A nanobody against a DUF1476 protein, one mutant at a time

Let's begin with a phenylalanine. It sat on a helix of our target, a DUF1476 domain-containing protein from Phycisphaerae, and all three binding loops of our starting nanobody reached its ring. Every structure and every binding change you'll hear about was computed, not measured.

Here is the target: MSGFSKREDAFENKFAFDAEKRFKVEARRNKLLAQWFGDRAKMSADQIAQYAAELIQHDLKKPGDDDVLKKLAADLKARGVTVSETEVRAEMSRCVQIASEQTANEG

And here is the starting nanobody: EVQLQASGGGFVQPGGSLRLSCAASGYTLSDYSVGWFRQAPGKEREFVSAILNDGDDTTYYADSVKGRFTISRDNSKNTVYLQMNSLRAEDTATYYCAPLGLVRAARRTGNDNYWGQGTQVTVSS

The predicted pose of the binder on its target:
């Protein structure tokens, strides 16, 4: 293989690998958020897993100002669960921190 | 270039089946979360299915394909598959596979160089 082709592949492979690491943090965060949501909404384990799937699908959509915070807040309100937006934001930050630590150890 | 190669498309009658393959050389696909996407002419590319690199191979499906499509991974062949059953005319599209991390990253940059050529699925009587 040519050195030029190999250098381009190495750069793109590193970018893809770094992007996967970021995605893993986000996916883990969403699992943690789904668990927190499900505990408050008294959901079954199967329902929690489905909600984690919904959060991840939400994150894969092309950006249009939607974010996970707004979805989570709306879904809590729809189920009659009383949680302030400040508390939701705080939990999201906590889940990001935990997810970053957990995925770094797997890595 | 970081491109996964989708293959296995073709012409099929409604109700038929096809299996798409997603392969890469130089990558260990088991290290990546992989998704299938599709784009019909004049429409936006849309999510179809995903399989995560999360230890459990967690799978996801768009509502329109649940129960008809199955995503799977065969690490011995370094390949991700999309088994499509009960095909409908609305499934007609070019199908692409991509690493989900790159799809996520492109949300912010607009960079779409990773999509590759895709594989055409045409469902028509």
């Amino acid at each position: 293989m040519s050195g030029f082709s190999k250098r381009e592949d190495a750069f793109e492979n590193k970018f893809a690998f770094d992007a996967e690491k970021r995605f893993k943090v986000e996916a883990r965060r969403n699992k943690l958020l789904a668990q927190w949501f499900g505990d408050r909404a008294k959901m079954s384990a199967d329902q929690i897993a489905q909600y984690a799937a919904e959060l991840i699908q939400h994150d894969l959509k092309k950006p249009g100002d939607d974010d996970v915070l707004k979805k989570l807040a709306a879904d809590l309100k729809a189920r009659g669960v009383t949680v302030s937006e400040t508390e939701v934001r705080a939990e999201m930050s906590r889940c990001v921190q935990i997810a970053s630590e957990q995925t770094a150890n797997e890595g | 270039e970081v491109q996964l190669q989708a293959s296995g498309g073709g012409f099929v009658q409604p109700g038929g089946s096809l299996r798409l393959s997603c392969a890469a050389s130089g990558y260990t696909l088991s290290d990546y979360s992989v998704g299938w996407f599709r784009q019909a002419p004049g429409k936006e590319r849309e999510f179809v299915s995903a399989i995560l690199n999360d230890g459990d191979d967690t799978t996801y499906y768009a509502d329109s394909v649940k129960g008809r499509f199955t995503i799977s991974r065969d690490n011995s062949k370094n390949t991700v598959y999309l088994q499509m059953n009960s095909l409908r005319a609305e499934d007609t599209a070019t199908y692409y596979c991509a690493p989900l991390g790159l799809v996520r990253a492109a949300r912010r940059t607009g960079n779409d160089n990773y999509w590759g050529q895709g594989t055409q699925v045409t469902v028509s009587s």

Numbering runs sequentially along each chain, without an antibody scheme. That phenylalanine was the target's Phe23, met by the binder's Ser33 in CDR1, Leu52 in CDR2, and Leu100 and Arg104 in CDR3. Each swap was made in the nanobody and compared with the parent, meaning the best design so far.

Changing leucine 100 to tyrosine yielded a binder predicted to grip the target less firmly than the parent. Both side chains lay against the target's Phe23 and Leu60, so I suspect a rigid ring with a polar tip fitted this greasy spot less comfortably. We kept leucine.

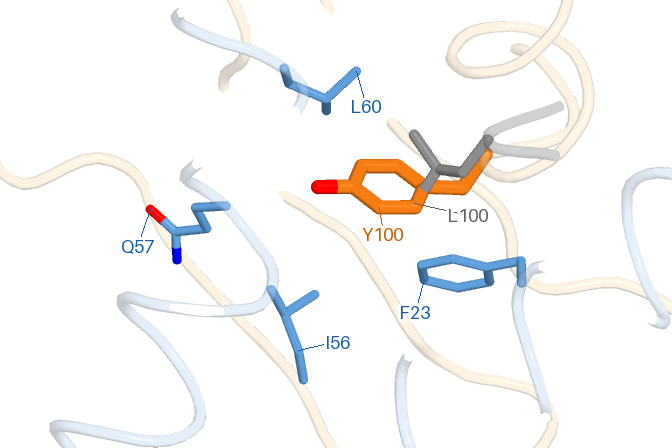
Leucine 100 to tyrosine near the target's Phe23, Ile56, Gln57 and Leu60, with the old side chain gray, the new one orange and target residues blue. Throughout, dashed lines are the polar contacts of just the one model drawn; the description keeps to bonds found in a majority of the models.

Swapping glycine 101 to leucine and valine 103 to phenylalanine, both in CDR3, was expected to weaken binding severely. The glycine had grazed the target's Ala19, Glu20 and Phe23, and the valine its Leu60. The mutant could not be placed reliably. Crowding is plausible, though either swap could be responsible.

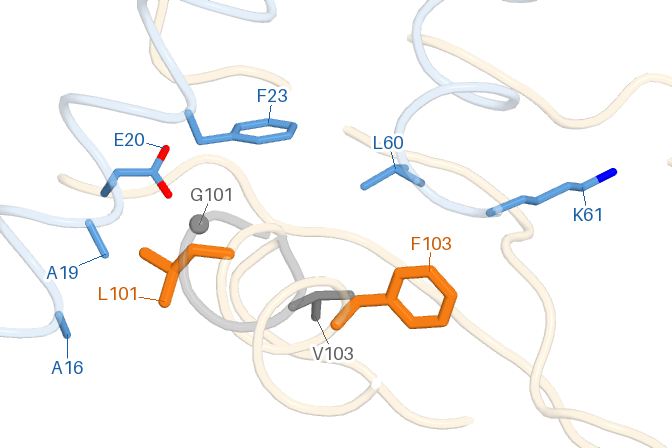
Glycine 101 to leucine and valine 103 to phenylalanine, with the target's Ala19, Glu20, Phe23 and Leu60.

Upon changing tyrosine 27 to serine and leucine 100 to phenylalanine, the modelled complex formed far less readily. In CDR1, the serine gave up tyrosine's contact with the target's Asn13. The phenylalanine reached the target's Ile56 as well as Phe23 and Leu60, but the nanobody shifted, and its Ser33 lost a hydrogen bond to the target's Glu20. Either change might have unseated it.

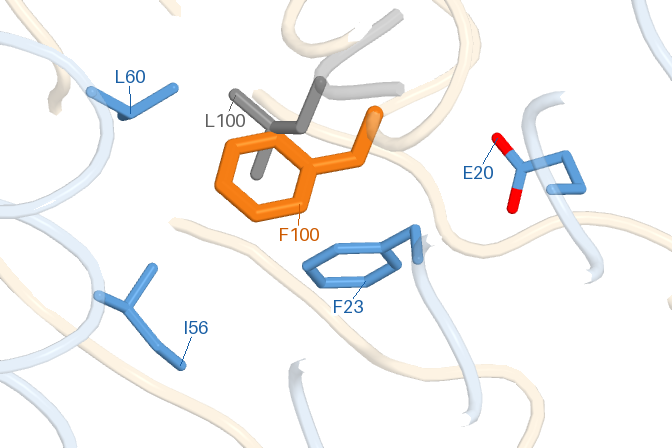
Leucine 100 to phenylalanine, with the target's Glu20, Phe23, Ile56 and Leu60.

Taking asparagine 53 to arginine and arginine 104 to glutamine was predicted to preserve affinity, more or less. The new CDR2 arginine put positive charge near the target's Lys24, normally an unwelcome pairing. Glutamine stayed against the target's Phe23 and replaced the salt bridge to Glu26 with a hydrogen bond, so a neutral polar group seemed tolerable there. The parent stayed.

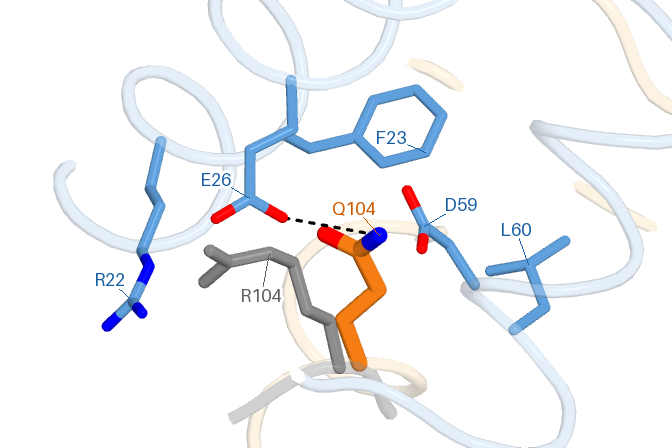
Arginine 104 to glutamine, with the target's Arg22, Phe23, Glu26 and Asp59.

Changing alanine 105 to leucine in CDR3 gave a predicted grip about as firm as the parent's. Alanine had only brushed the target's Phe15, whereas leucine rested against it. That extra hydrophobic contact brought no evident benefit, and we left it behind.

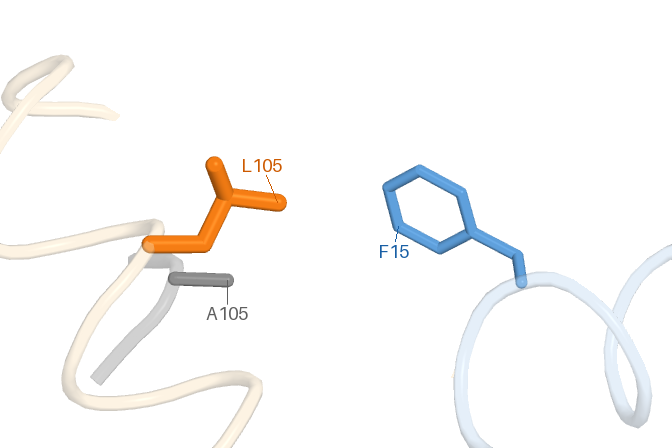
Alanine 105 to leucine, beside the target's Phe15.

Swapping serine 33 to tryptophan and asparagine 53 to tryptophan was expected to weaken binding sharply. The binder's Trp33 spread across the target's Phe23, Lys24 and Ala27, but of serine's hydrogen bonds to Glu20, only the backbone one survived. Trp53 found no lasting partner, and the binder's Tyr27 and Tyr32 lost contacts. Perhaps the added bulk disturbed how CDR1 sat.

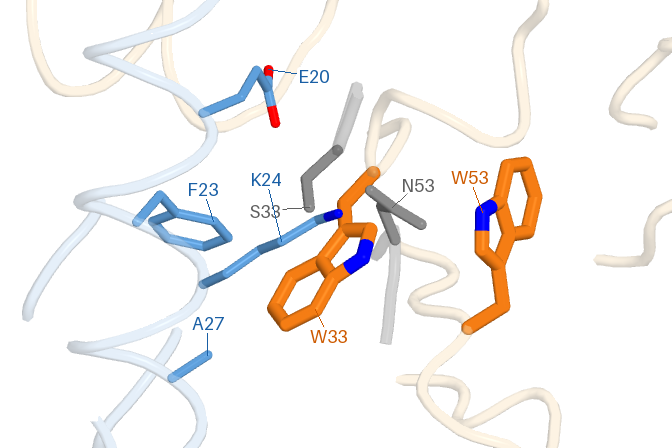
Serine 33 to tryptophan and asparagine 53 to tryptophan, with the target's Glu20, Phe23, Lys24 and Ala27.

With aspartate 31 changed to arginine and glycine 101 to proline, the computed complex formed about as readily. The CDR1 arginine, like the aspartate, hardly reached the target's Glu20, so the reversed charge had little to work with. Proline settled against the target's Ala19, Glu20 and Phe23, suggesting room for a compact residue. Neither swap was retained.

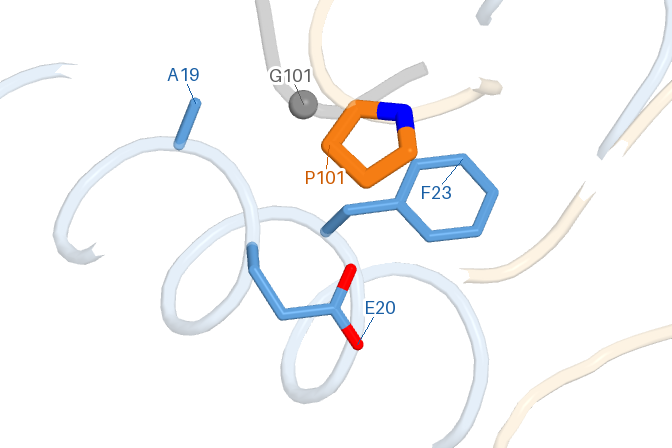
Glycine 101 to proline, with the target's Ala19, Glu20 and Phe23.

Changing glycine 26 to aspartate and valine 103 to threonine was predicted to leave affinity roughly intact. The originals had only skimmed the target's Asn13 and Leu60, respectively, and their polar replacements made no stable contact. There was apparently little to lose, and the parent stood.

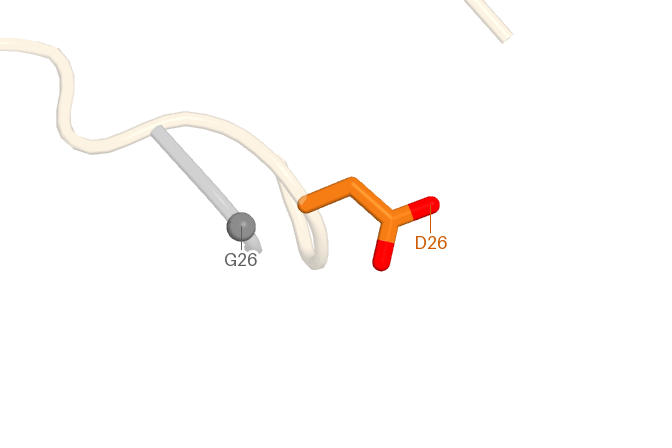
Glycine 26 to aspartate, with no target residue close enough to draw.

Swapping leucine 102 to serine and arginine 107 to methionine, both in CDR3, produced a binder modelled to hold on about as firmly. Serine surrendered leucine's hydrophobic contacts with the target's Phe15 and Ala16. Methionine traded arginine's hydrogen bond to the backbone of the target's Asp59 for packing along Leu60 through Pro63. A loss and a gain may have cancelled, and we kept neither swap.

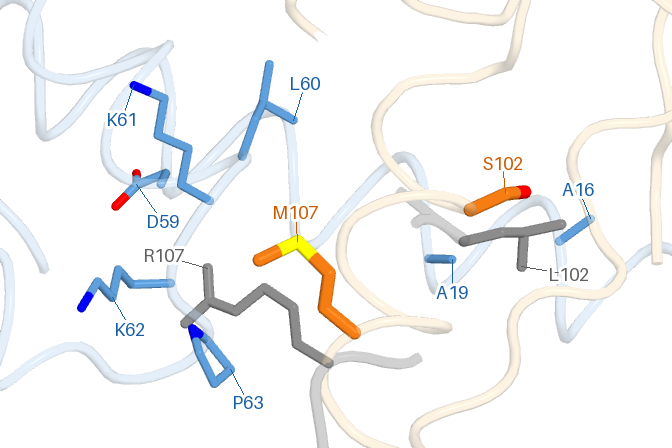
Leucine 102 to serine and arginine 107 to methionine, with the target's Ala16, Ala19 and Asp59 through Pro63.

Changing tyrosine 32 to lysine and leucine 100 to phenylalanine was expected to weaken binding greatly. The CDR1 tyrosine had covered the target's Ala16, Phe17 and Glu20, a surface that flexible, charged lysine might struggle to fill, and position 100 again received a ring. No dependable arrangement emerged, so I can't divide the blame.

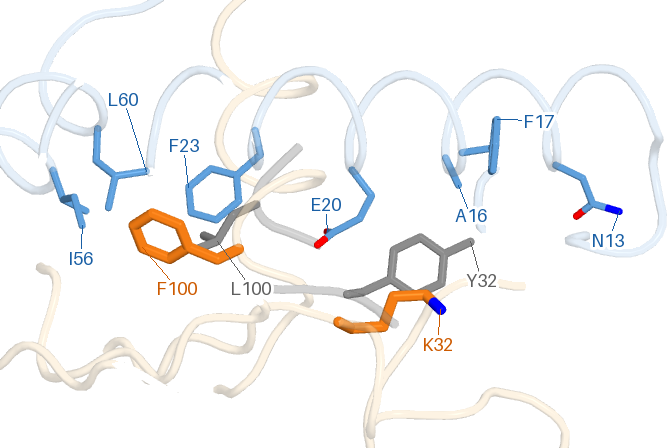
Tyrosine 32 to lysine and leucine 100 to phenylalanine, with the target's Ala16, Phe17, Glu20, Phe23 and Leu60.

Upon swapping glycine 101 to phenylalanine and arginine 107 to glutamine, the predicted complex formed less readily. The ring pressed on the target's Ala16, Ala19 and Glu20, while the binder's Leu102 came away from the target's Phe15 and Ala16. Glutamine lay against the target's Leu60 and Lys61, without arginine's hold on Asp59 and Pro63. The ring may have displaced its neighbor, though both swaps could have mattered.

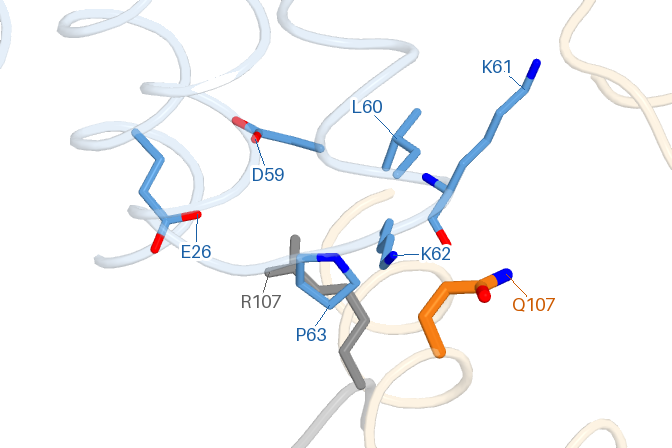
Arginine 107 to glutamine, with the target's Glu26 and Asp59 through Pro63.

Changing glycine 101 to glutamate alone was predicted to reduce affinity drastically. No trustworthy binding geometry was found. Since glycine had sat by the target's Ala19, Glu20 and Phe23, I infer that a longer, acidic side chain was both cramped and repelled by Glu20.

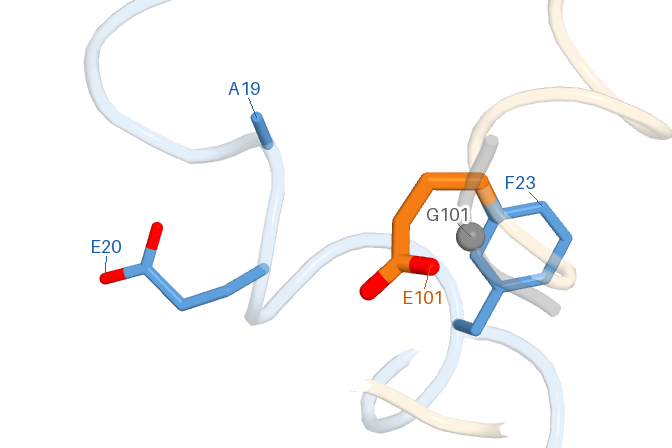
Glycine 101 to glutamate, with the target's Ala19, Glu20 and Phe23.

Swapping arginine 107 to histidine yielded a binder predicted to grip more firmly. Histidine dropped the hydrogen bond to the backbone of the target's Asp59 but stayed against Pro63, and the binder's Arg104 now leaned on Asp59. A compact ring may suit that target loop, although the contacts don't fully explain the gain. This mutant became the parent.

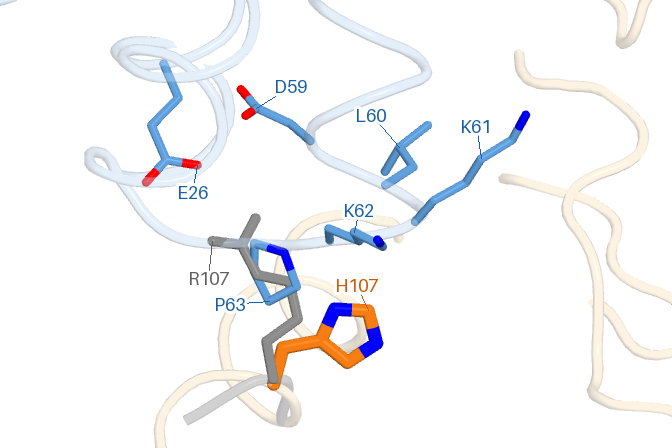
Arginine 107 to histidine, with the target's Glu26 and Asp59 through Pro63.

Changing alanine 106 to glycine in CDR3 was expected to leave binding essentially as it was. Neither residue touched the target consistently, so the methyl group probably contributed little. Alanine stayed.

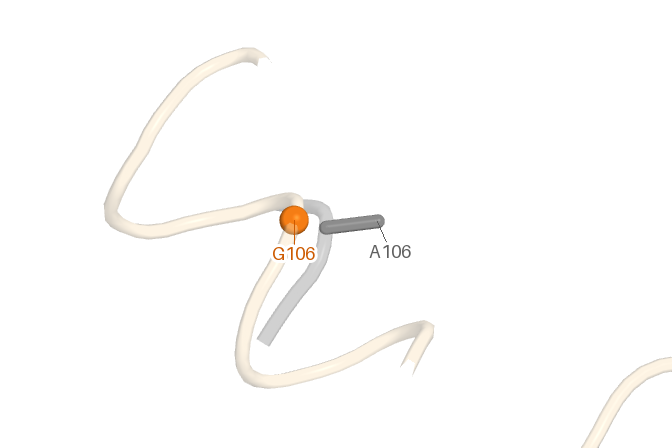
Alanine 106 to glycine, with no target residue near enough to show.

With leucine 52 changed to isoleucine and glycine 101 to alanine, the modelled complex formed more readily. Isoleucine sat more lightly on the target's Phe23 than leucine had, while alanine's methyl nestled against Ala19, Glu20 and Phe23. In CDR2, the binder's Asp54 gained a backbone hydrogen bond to the target's Arg28, and its Asp56 formed salt bridges with the target's Arg28 and Lys31. Snugger filling or better charge pairing could explain this, and both swaps went forward.

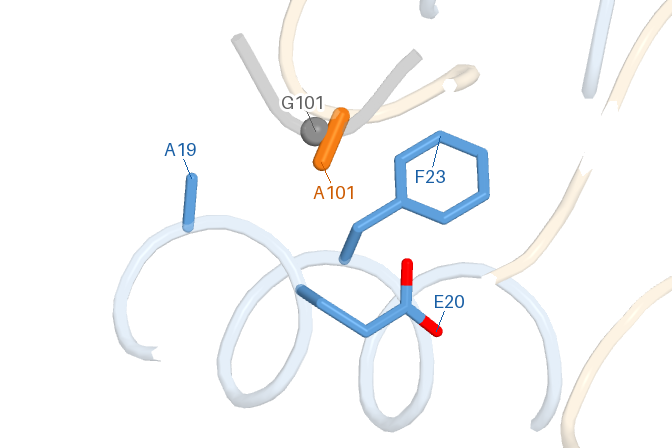
Glycine 101 to alanine, with the target's Ala19, Glu20 and Phe23.

Swapping isoleucine 52 to phenylalanine and arginine 104 to phenylalanine was predicted to reduce affinity steeply. The binder's Phe52 reached the target's Phe23, Ala27 and Ile56, but CDR2 lost its bonds to the target's Arg28. Phe104 could not keep arginine's salt bridges to the target's Glu26 and Asp59, or its contact with Pro63. Aromatic packing was apparently a poor exchange for those polar links.

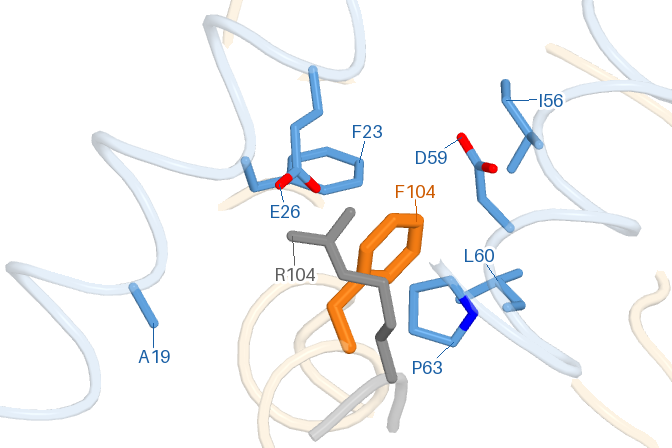
Arginine 104 to phenylalanine, with the target's Phe23, Glu26, Asp59, Leu60 and Pro63.

Changing arginine 104 to tyrosine by itself gave a binder with a looser predicted grip. Tyrosine lay against the target's Phe23, Glu26, Asp59 and Leu60 without pairing with either acid, and the binder's Asp56 lost its salt bridges too. Since glutamine had been tolerated earlier, this position may need a flexible hydrogen-bond donor more than the charge itself. We kept arginine.

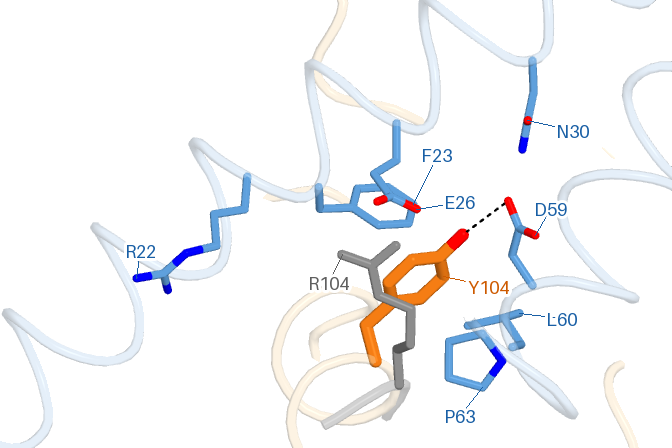
Arginine 104 to tyrosine, with the target's Phe23, Glu26, Asp59 and Leu60.

Swapping glycine 55 to proline and alanine 101 to glycine was expected to improve binding. Where the CDR2 glycine had made no regular contact, proline met the target's Glu106, and it may have stiffened the loop. The restored Gly101 only grazed the target's Ala19, Glu20 and Phe23, so alanine's methyl was evidently dispensable here. The binder's Ile52 and Val103 settled onto the target's Phe23 and Leu60, respectively, while CDR2's bonds to Arg28 disappeared. I can't credit either swap alone, and both were kept.

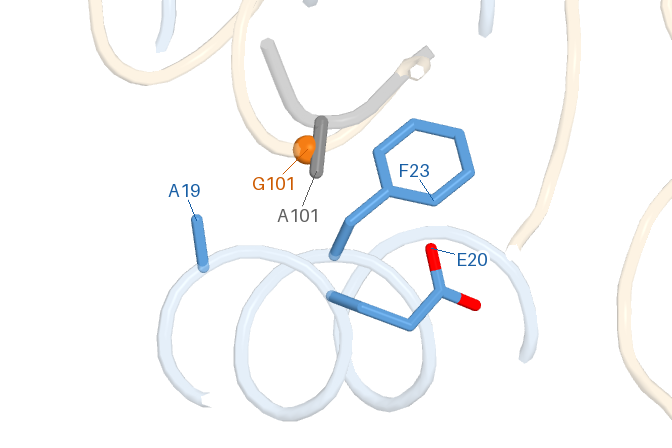
Alanine 101 to glycine, with the target's Ala19, Glu20 and Phe23.

That mutant was the best overall, with a confidently modelled interface and far better predicted binding than the start. It carried leucine 52 to isoleucine, glycine 55 to proline and arginine 107 to histidine.

Here is its sequence: EVQLQASGGGFVQPGGSLRLSCAASGYTLSDYSVGWFRQAPGKEREFVSAIINDPDDTTYYADSVKGRFTISRDNSKNTVYLQMNSLRAEDTATYYCAPLGLVRAAHRTGNDNYWGQGTQVTVSS

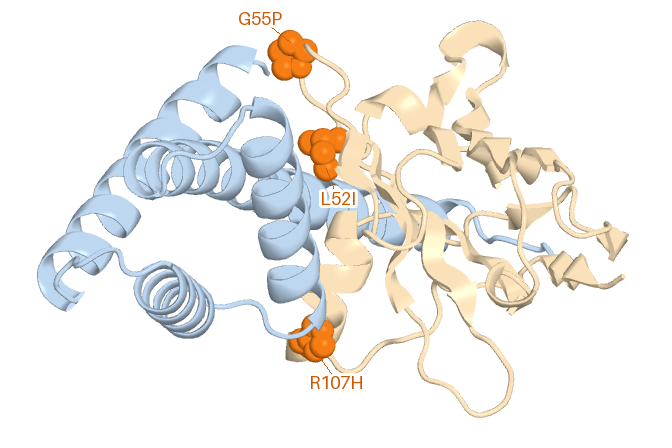
The whole final complex, with the target pale blue, the binder pale orange and the side chains that differ from the start as orange spheres.

So what does this target want? The predictions favored aliphatic side chains around its Phe23: the binder's Leu100, which also reached the target's Leu60, and Ile52. The framework backed these up, with the binder's Phe37, Phe47 and Tyr60 covering the target helix from Ala52 to Leu60. In CDR1, the favored design kept Tyr27 at the target's Asn13, Tyr32 across its Ala16 and Glu20, and a small Ser33 hydrogen-bonded to Glu20, though those positions were only tested in pairs.

Around that core, the predictions favored a flexible polar residue at binder position 104, such as arginine, facing the target's Glu26, and histidine at 107 against its Lys61 and Pro63. CDR2 did best with Pro55 by the target's Glu106 and Asp56 paired with its Lys31. Binder position 101 accepted small residues, whether glycine, alanine or proline.

As for what to avoid, the predictions went against acid or bulk at 101 and aromatic rings at 100 and 104, and, less certainly, against large rings at 33 and 52. Covering more of this target often failed to help when the added bulk cost contacts elsewhere.